The target, an amino-acid N-acetyltransferase from Burkholderiaceae, has the sequence: MKIRSAKDDDLVGIKSLLATCELPTEDVTTGLLPGFLVAVDEGAAIVGSVCLEPLGADALLRSLSVALHLRATGLGKSLRLAIEREARASNYGSLWLLTTSTPQFFENHGYSAVKRTDVPDEVRETAQFMRLCPSTAVCMRKHFACAITLRAIERDERLAR

The starting design, an 88-residue minibinder, is: SSRKLLRQLGKLIRKFKKGEATIKDGKKMVKVFEKIAKAMPKDEDFLMNIYFIIVNLFKPYAKKSKKFKKLLEEFEEMFEEFLEKNNQ

The site is mostly helical. One target helix presents Arg80, Glu84, Arg85 and Arg88, and another presents Thr149, Leu150, Ile153 and Glu154. The binder meets them mainly with its first and third helices. All structures and binding changes described here are a computational model's predictions, not experimental observations. Each candidate makes substitutions in the current lead, initially the starting design, and is compared with it.

What does Gly10Glu do, where the glycine in the binder's first helix only grazes the target's Ile153 and Glu157? It is expected to reduce affinity sharply, and the candidate has no reliable docked structure. Glutamate probably crowds a close approach between helices while bringing negative charge toward the target's Glu157.

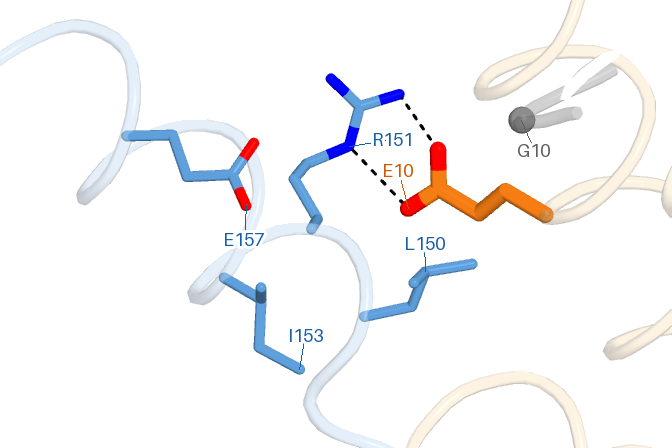
Gly10Glu beside target residues Leu150, Arg151, Ile153 and Glu157, with the old side chain gray, the new one orange and the target's residues blue. Only one of the repeated predictions is pictured each time, with dashes for its possible hydrogen bonds; the text follows the consensus of the predictions, so the two can differ.

How does Leu9Asp fare, given that this first-helix leucine makes only light contact with the target's Ile153? It underperforms badly in silico, with no dependable placement on the target. Aspartate is costly to bury and a poor helix former, so it may disturb both the hydrophobic contact and the binder's fold.

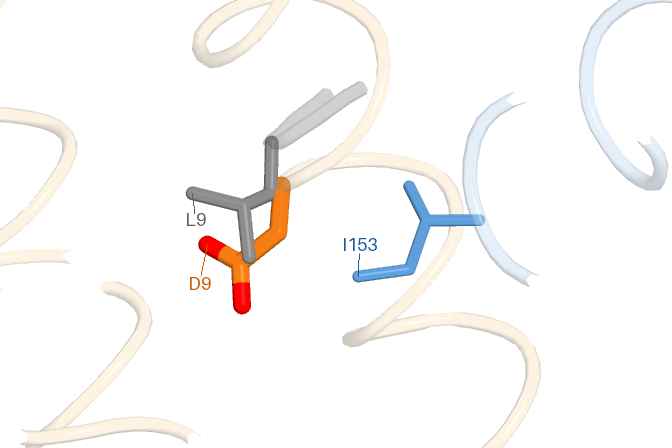
Leu9Asp beside the target's Ile153.

What follows from Ile53Val with Asn87Val? Ile53, in the third helix, rests against the target's Thr149 and Leu150, while Asn87, in the fourth, brushes its Lys77, Ser78 and Leu81. The pair is expected to reduce affinity, and the binding arrangement becomes uncertain. Valine shortens the reach of position 53 and removes a hydrogen-bonding group at 87, and either could be responsible.

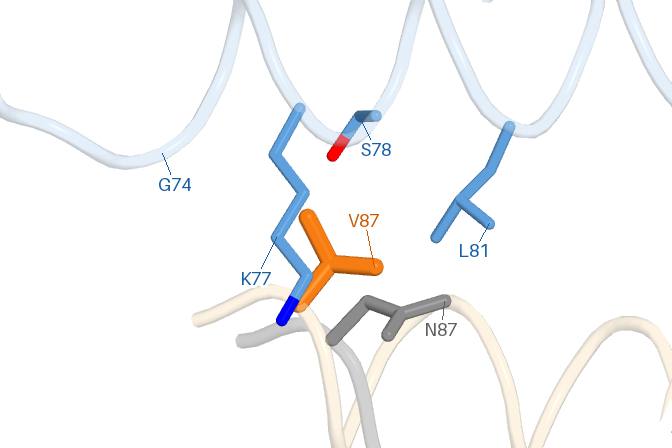
Asn87Val with the target's Gly74, Lys77, Ser78 and Leu81.

What is the effect of Arg14Tyr with Met48Trp? First-helix Arg14 forms a salt bridge with the target's Glu157 but lies near its like-charged Arg161, and third-helix Met48 leans on the target's Arg85 and Arg88. This candidate underperforms in silico and cannot be placed with confidence. Losing the charge pair may matter, as may fitting a rigid indole where a flexible methionine lay.

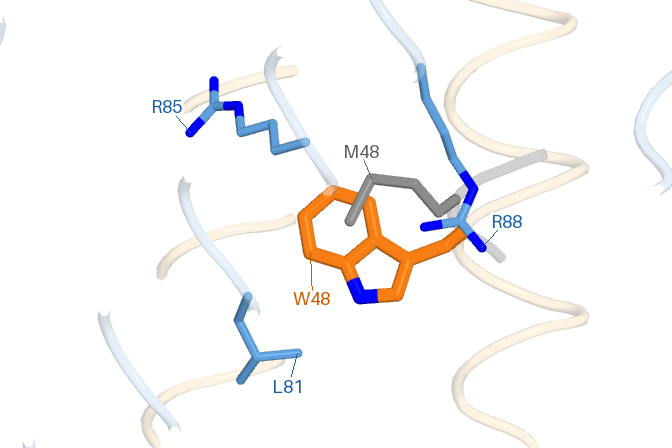
Met48Trp with the target's Leu81, Arg85 and Arg88.

How do Ile53Arg and Leu83Phe compare, when Ile53 contacts the target's Thr149 and Leu150 and fourth-helix Leu83 contacts its Arg85? A large reduction in affinity is expected, and no trustworthy complex emerges. A long, charged arginine seems ill suited to the largely nonpolar spot that isoleucine fills, although the phenylalanine may contribute too.

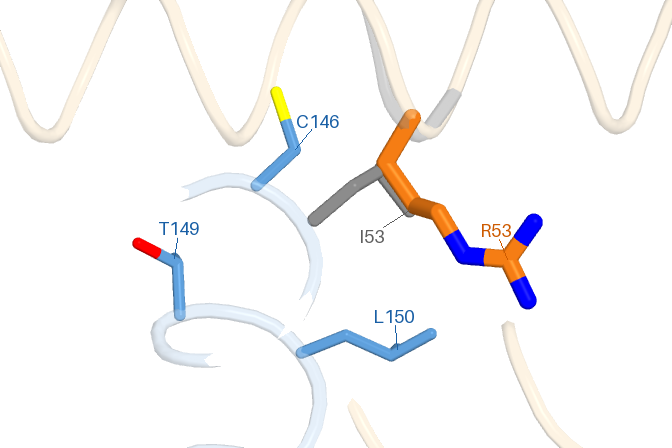
Ile53Arg laid onto the earlier design's pose, with the target's Cys146, Thr149 and Leu150.

What happens with Gly10Ala and Asp45Glu? Gly10 skims the target's Ile153 and Glu157, and third-helix Asp45 forms salt bridges with the target's Arg88 and Lys142, close to its acidic Glu84. The candidate underperforms by a wide margin in silico, leaving its contacts unresolved. Each substitution adds just one carbon, which suggests that at least one of these positions has little spare room.

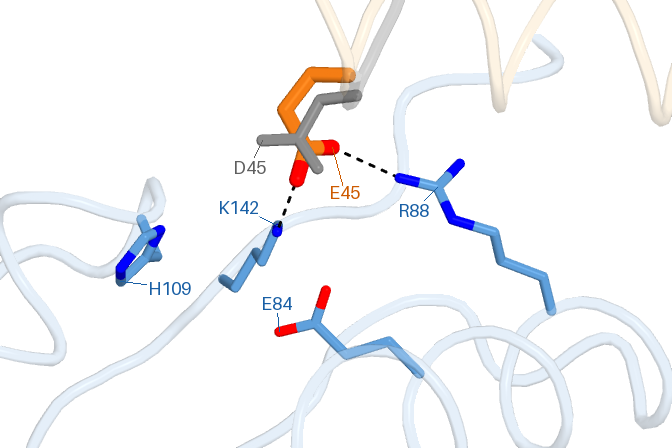
Asp45Glu with the target's Glu84, Arg88, His109 and Lys142.

What comes of Arg7Ile with Met48Tyr? First-helix Arg7 lightly touches the target's Asp156, Glu157 and Ala160, while Met48 lies along its Arg85 and Arg88. Predicted affinity is about unchanged, so the starting design remains the current lead. Ile7 settles against the target's Ala160 and Tyr48 adds its Leu81 to the arginine contacts, but the binder's Glu44 loses a salt bridge with the target's Arg80. Gains and losses may cancel.

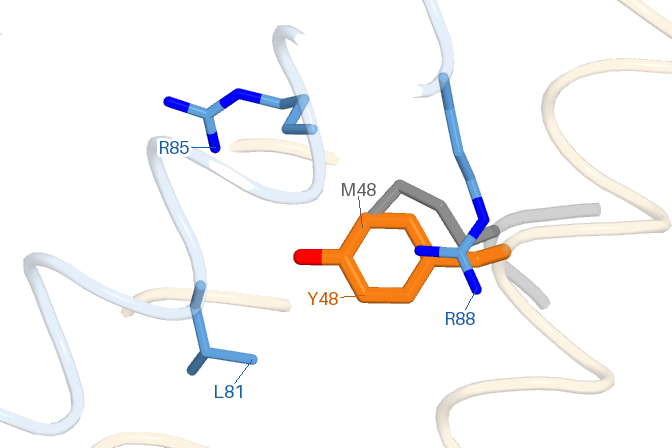
Met48Tyr with the target's Leu81, Arg85 and Arg88.

What does Phe46Leu do to a third-helix position whose ring sits against the target's Thr149? It outperforms the starting design in silico and becomes the current lead. Leu46 contacts the target's Leu159 instead. The binder's Leu6 now meets the target's Ile153 and Leu159, and its Arg14 hydrogen-bonds to the backbone of the target's Glu154. The smaller side chain, still hydrophobic, probably lets the first helix settle more closely.

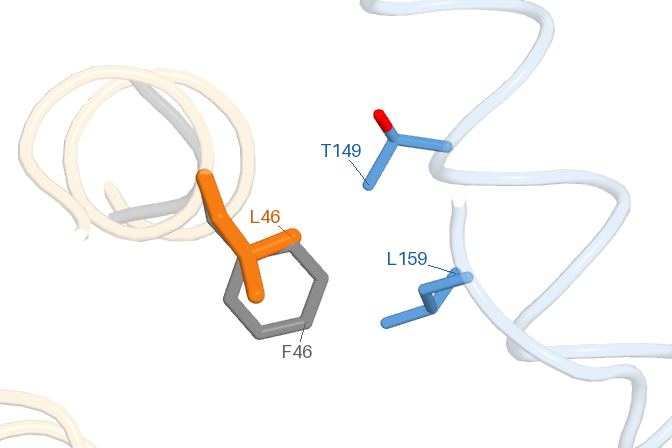
Phe46Leu with the target's Thr149 and Leu159.

How does this lead respond to Asp45Glu with Glu80Asp? Asp45 pairs with the target's Arg88 and Lys142, and the binder's Glu80, in the fourth helix, lies against the target's Arg85 in a salt bridge. Affinity is expected to fall steeply, and the docking is unreliable. Both charges are preserved, so side-chain length seems to matter. Asp45Glu has now featured in two large setbacks, though never alone.

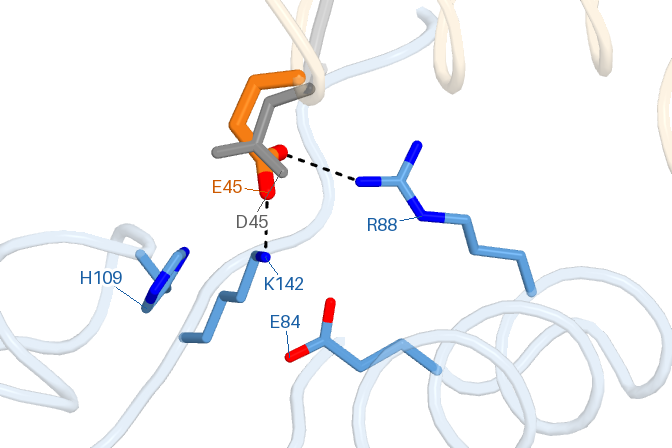
Asp45Glu among target residues Glu84, Arg88, His109 and Lys142.

Where do Ile13Val and Glu44Ile leave the design? First-helix Ile13 contacts the target's Leu150 and Glu154, and third-helix Glu44 forms salt bridges with its Lys77 and Arg80. The candidate performs about equally in silico and is not adopted. Val13 shifts to the target's Ile153, and Ile44 just reaches its Leu81. The binder's Arg3 also loses its hold on the target's Asp156, and Leu6 leaves the target's Ile153. These contacts do not explain why the losses cost so little.

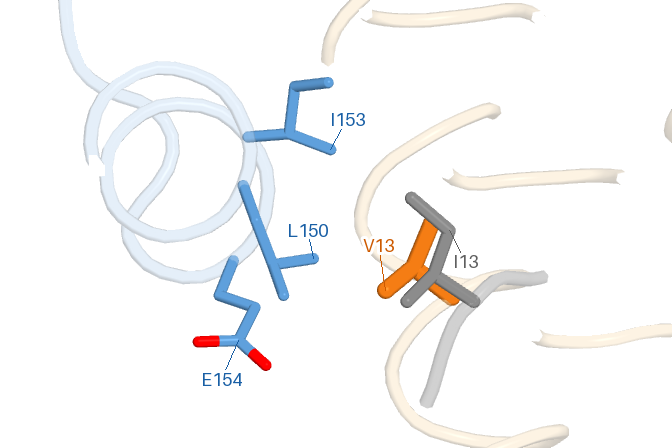
Ile13Val with the target's Leu150, Ile153 and Glu154.

What results from Gly10Phe with Asn56Tyr, where Gly10 grazes the target's Ile153 and third-helix Asn56 grazes its Asn91? The pair is expected to reduce affinity greatly, and no convincing complex forms. A light contact need not mean there is space to fill, and either ring could hold the surfaces apart.

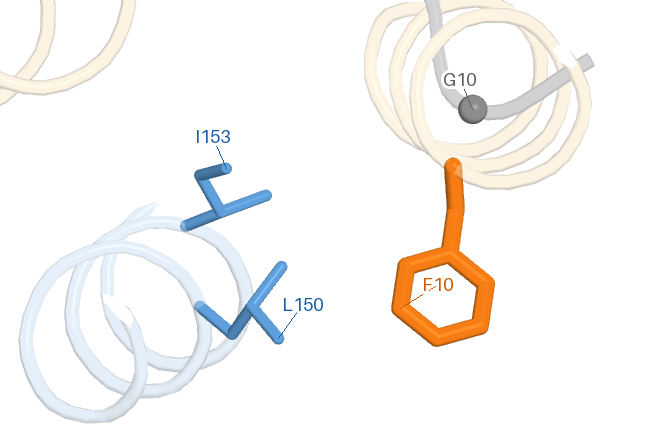
Gly10Phe with the target's Leu150 and Ile153.

What about Lys17Ala with Phe52His? First-helix Lys17 forms a salt bridge with the target's Glu154, and third-helix Phe52 lies across its Arg85, Arg88 and Ala89. In silico the candidate underperforms severely, with no settled position on the target. Alanine cannot keep the salt bridge, and histidine puts a polar ring beside arginines, but their effects cannot be separated.

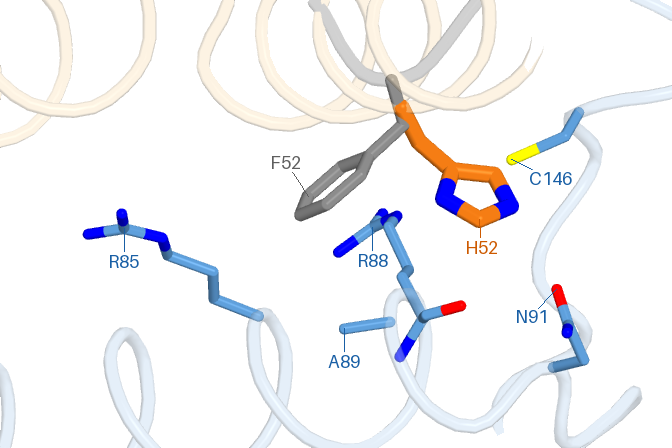
Phe52His with the target's Arg85, Arg88, Ala89, Asn91 and Cys146.

How do Leu6Phe and Lys17His fare, with first-helix Leu6 touching the target's Ile153 and Leu159 and Lys17 paired with its Glu154? They are expected to reduce affinity. Phe6 keeps only the Leu159 contact, His17 offers Glu154 a hydrogen bond in place of the salt bridge, and the binder's Asn49 loses a hydrogen bond to the backbone of the target's Phe144. A poorer hydrophobic fit and weaker charge pairing are both plausible causes.

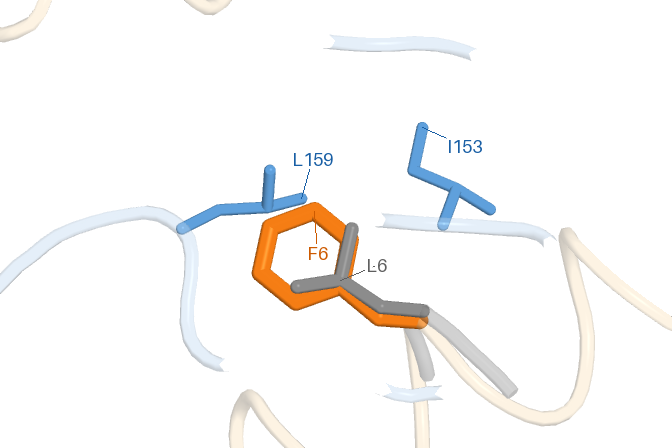
Leu6Phe with the target's Ile153 and Leu159.

What is the effect of Arg7Lys with Glu80Gln? In the current lead, the binder's Arg7 and Glu80 lie against the target's Asp156 and Arg85, respectively, in salt bridges. This candidate underperforms in silico. Lys7 preserves its contacts, but Gln80 only hydrogen-bonds to Arg85. The binder's Leu83 also leaves that arginine, and its Asn49 loses the bond to the target's Phe144 backbone. The neutralized charge seems the likelier cause, though it is not tested alone.

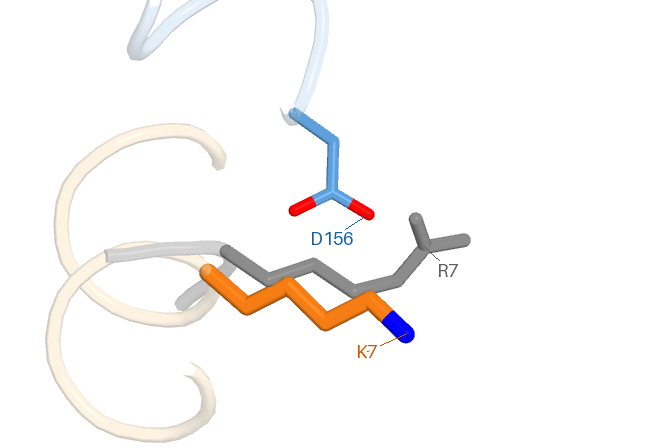
Arg7Lys with the target's Asp156.

What happens with Lys27Glu and Phe52Ala? Lys27, in the second helix, has no lasting contact with the target, while Phe52 covers the target's Arg85, Arg88 and Ala89. The pair is expected to enhance affinity greatly, and this candidate becomes the current lead. Glu27 stays clear of the target, and Ala52 touches only Arg88. The binder's Met48 gains the target's Glu84, and its Tyr51 and Phe79 meet the target's Arg85 as its Leu83 withdraws. Removing the ring may let these neighbors close in, which histidine would not allow, although Glu27 could help through overall charge or folding.

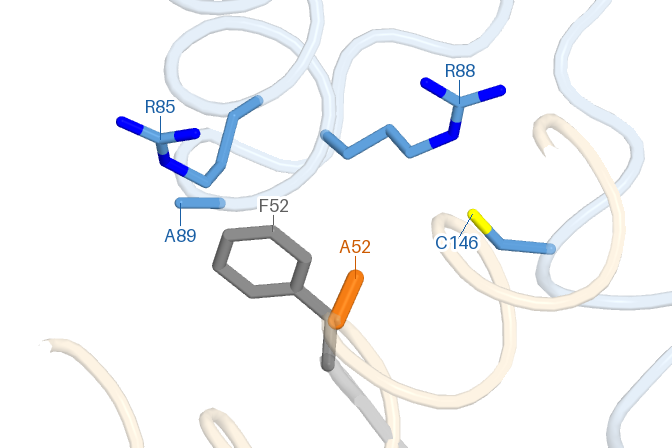
Phe52Ala with the target's Arg85, Arg88, Ala89 and Cys146.

What do Arg7Trp and Gly10Lys do, when Arg7 pairs with the target's Asp156 and Gly10 skims its Ile153? The candidate strongly underperforms the current lead in silico. Trp7 finds no stable partner, Lys10 leans on the target's Glu154, and the binder's Ile50 loses the target's Ile153. The missing salt bridge may count, and lysine may wedge the helices apart, consistent with the large setback in every candidate that replaces Gly10.

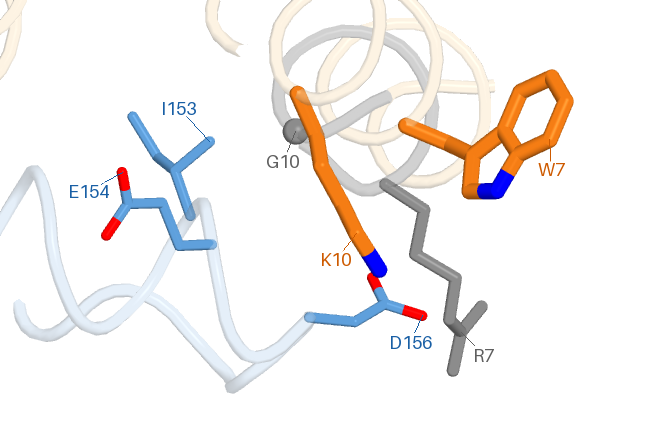
Gly10Lys and Arg7Trp with the target's Ile153, Glu154 and Asp156.

How does Asp45Pro with Leu46Phe compare, given that Asp45 bridges the target's Arg88 and Lys142 and Leu46 contacts its Leu159? A major reduction in affinity is expected. Pro45 retains only a faint contact with Arg88, and Phe46 returns to the target's Thr149. The binder's Leu6 loses the target's Ile153, and its Glu44 loses the salt bridge to Arg80. Restoring phenylalanine probably undoes the earlier gain, while proline removes the charge and may distort the helix.

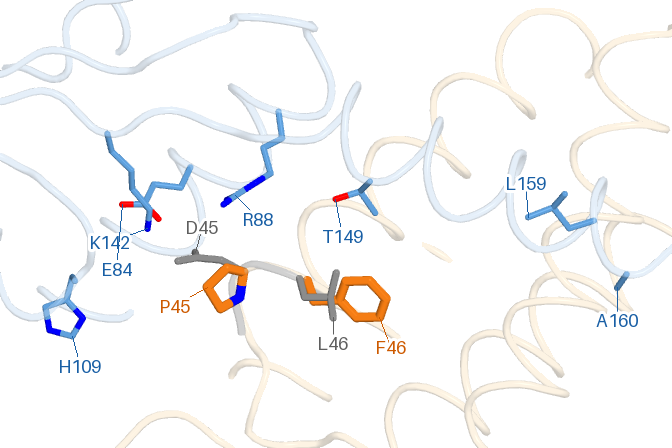
Asp45Pro and Leu46Phe with the target's Glu84, Arg88, His109, Lys142, Thr149, Leu159 and Ala160.

What follows from Ser2Glu with Tyr51His, where first-helix Ser2 has no regular partner on the target and third-helix Tyr51 rests on the target's Arg85? This candidate outperforms the current lead in silico and replaces it. Glu2 forms a salt bridge with the target's Arg161, and His51 keeps the Arg85 contact. The binder's Met40 also meets Arg161, and its Glu76 pairs with Arg85. The new charge pairs plausibly help, but neither substitution can take sole credit.

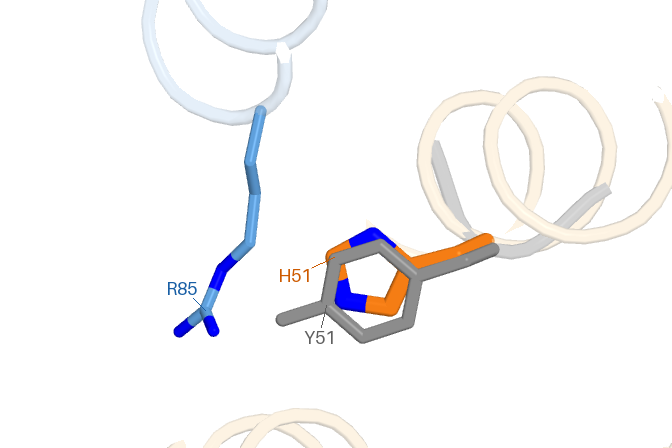
Tyr51His with the target's Arg85.

That candidate is the best overall. It carries Ser2Glu, Lys27Glu, Phe46Leu, Tyr51His and Phe52Ala, far outperforms the starting design in silico, and has a confidently modelled interface. Its sequence is: SERKLLRQLGKLIRKFKKGEATIKDGEKMVKVFEKIAKAMPKDEDLLMNIHAIIVNLFKPYAKKSKKFKKLLEEFEEMFEEFLEKNNQ

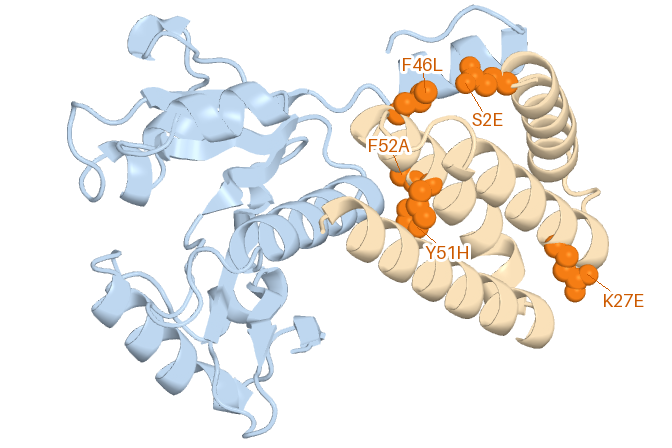
The whole final complex, with the target pale blue, the binder pale orange and side chains that differ from the start shown as orange spheres.

For this target, the predictions favor a closely fitted aliphatic surface. Binder residues Leu6, Leu9, Ile13, Leu46, Ile50 and Ile53 together cover the target's Thr149, Leu150, Ile153 and Leu159, with Asn49 hydrogen-bonding to its Thr149 and Arg88. Leucine over phenylalanine at binder position 46 is the one gain tested alone. Glycine at 10 and alanine at 52 also appear to suit the fit, perhaps by allowing a close approach.

Around that surface, the predictions favor complementary charges of suitable reach. The binder's Asp45 pairs with the target's Arg88 and Lys142, acidic binder residues face its Arg85 and Arg161, and the binder's Arg3, Arg7 and Lys17 meet its Asp156 and Glu154. Binder positions 13, 44 and 48 show some tolerance. The predictions argue against charge at 9 or 53, any added side chain at 10, aromatic rings at 6 or 46, and replacing Asp45, Lys17 or Glu80, with the caution that most of this evidence comes from paired substitutions.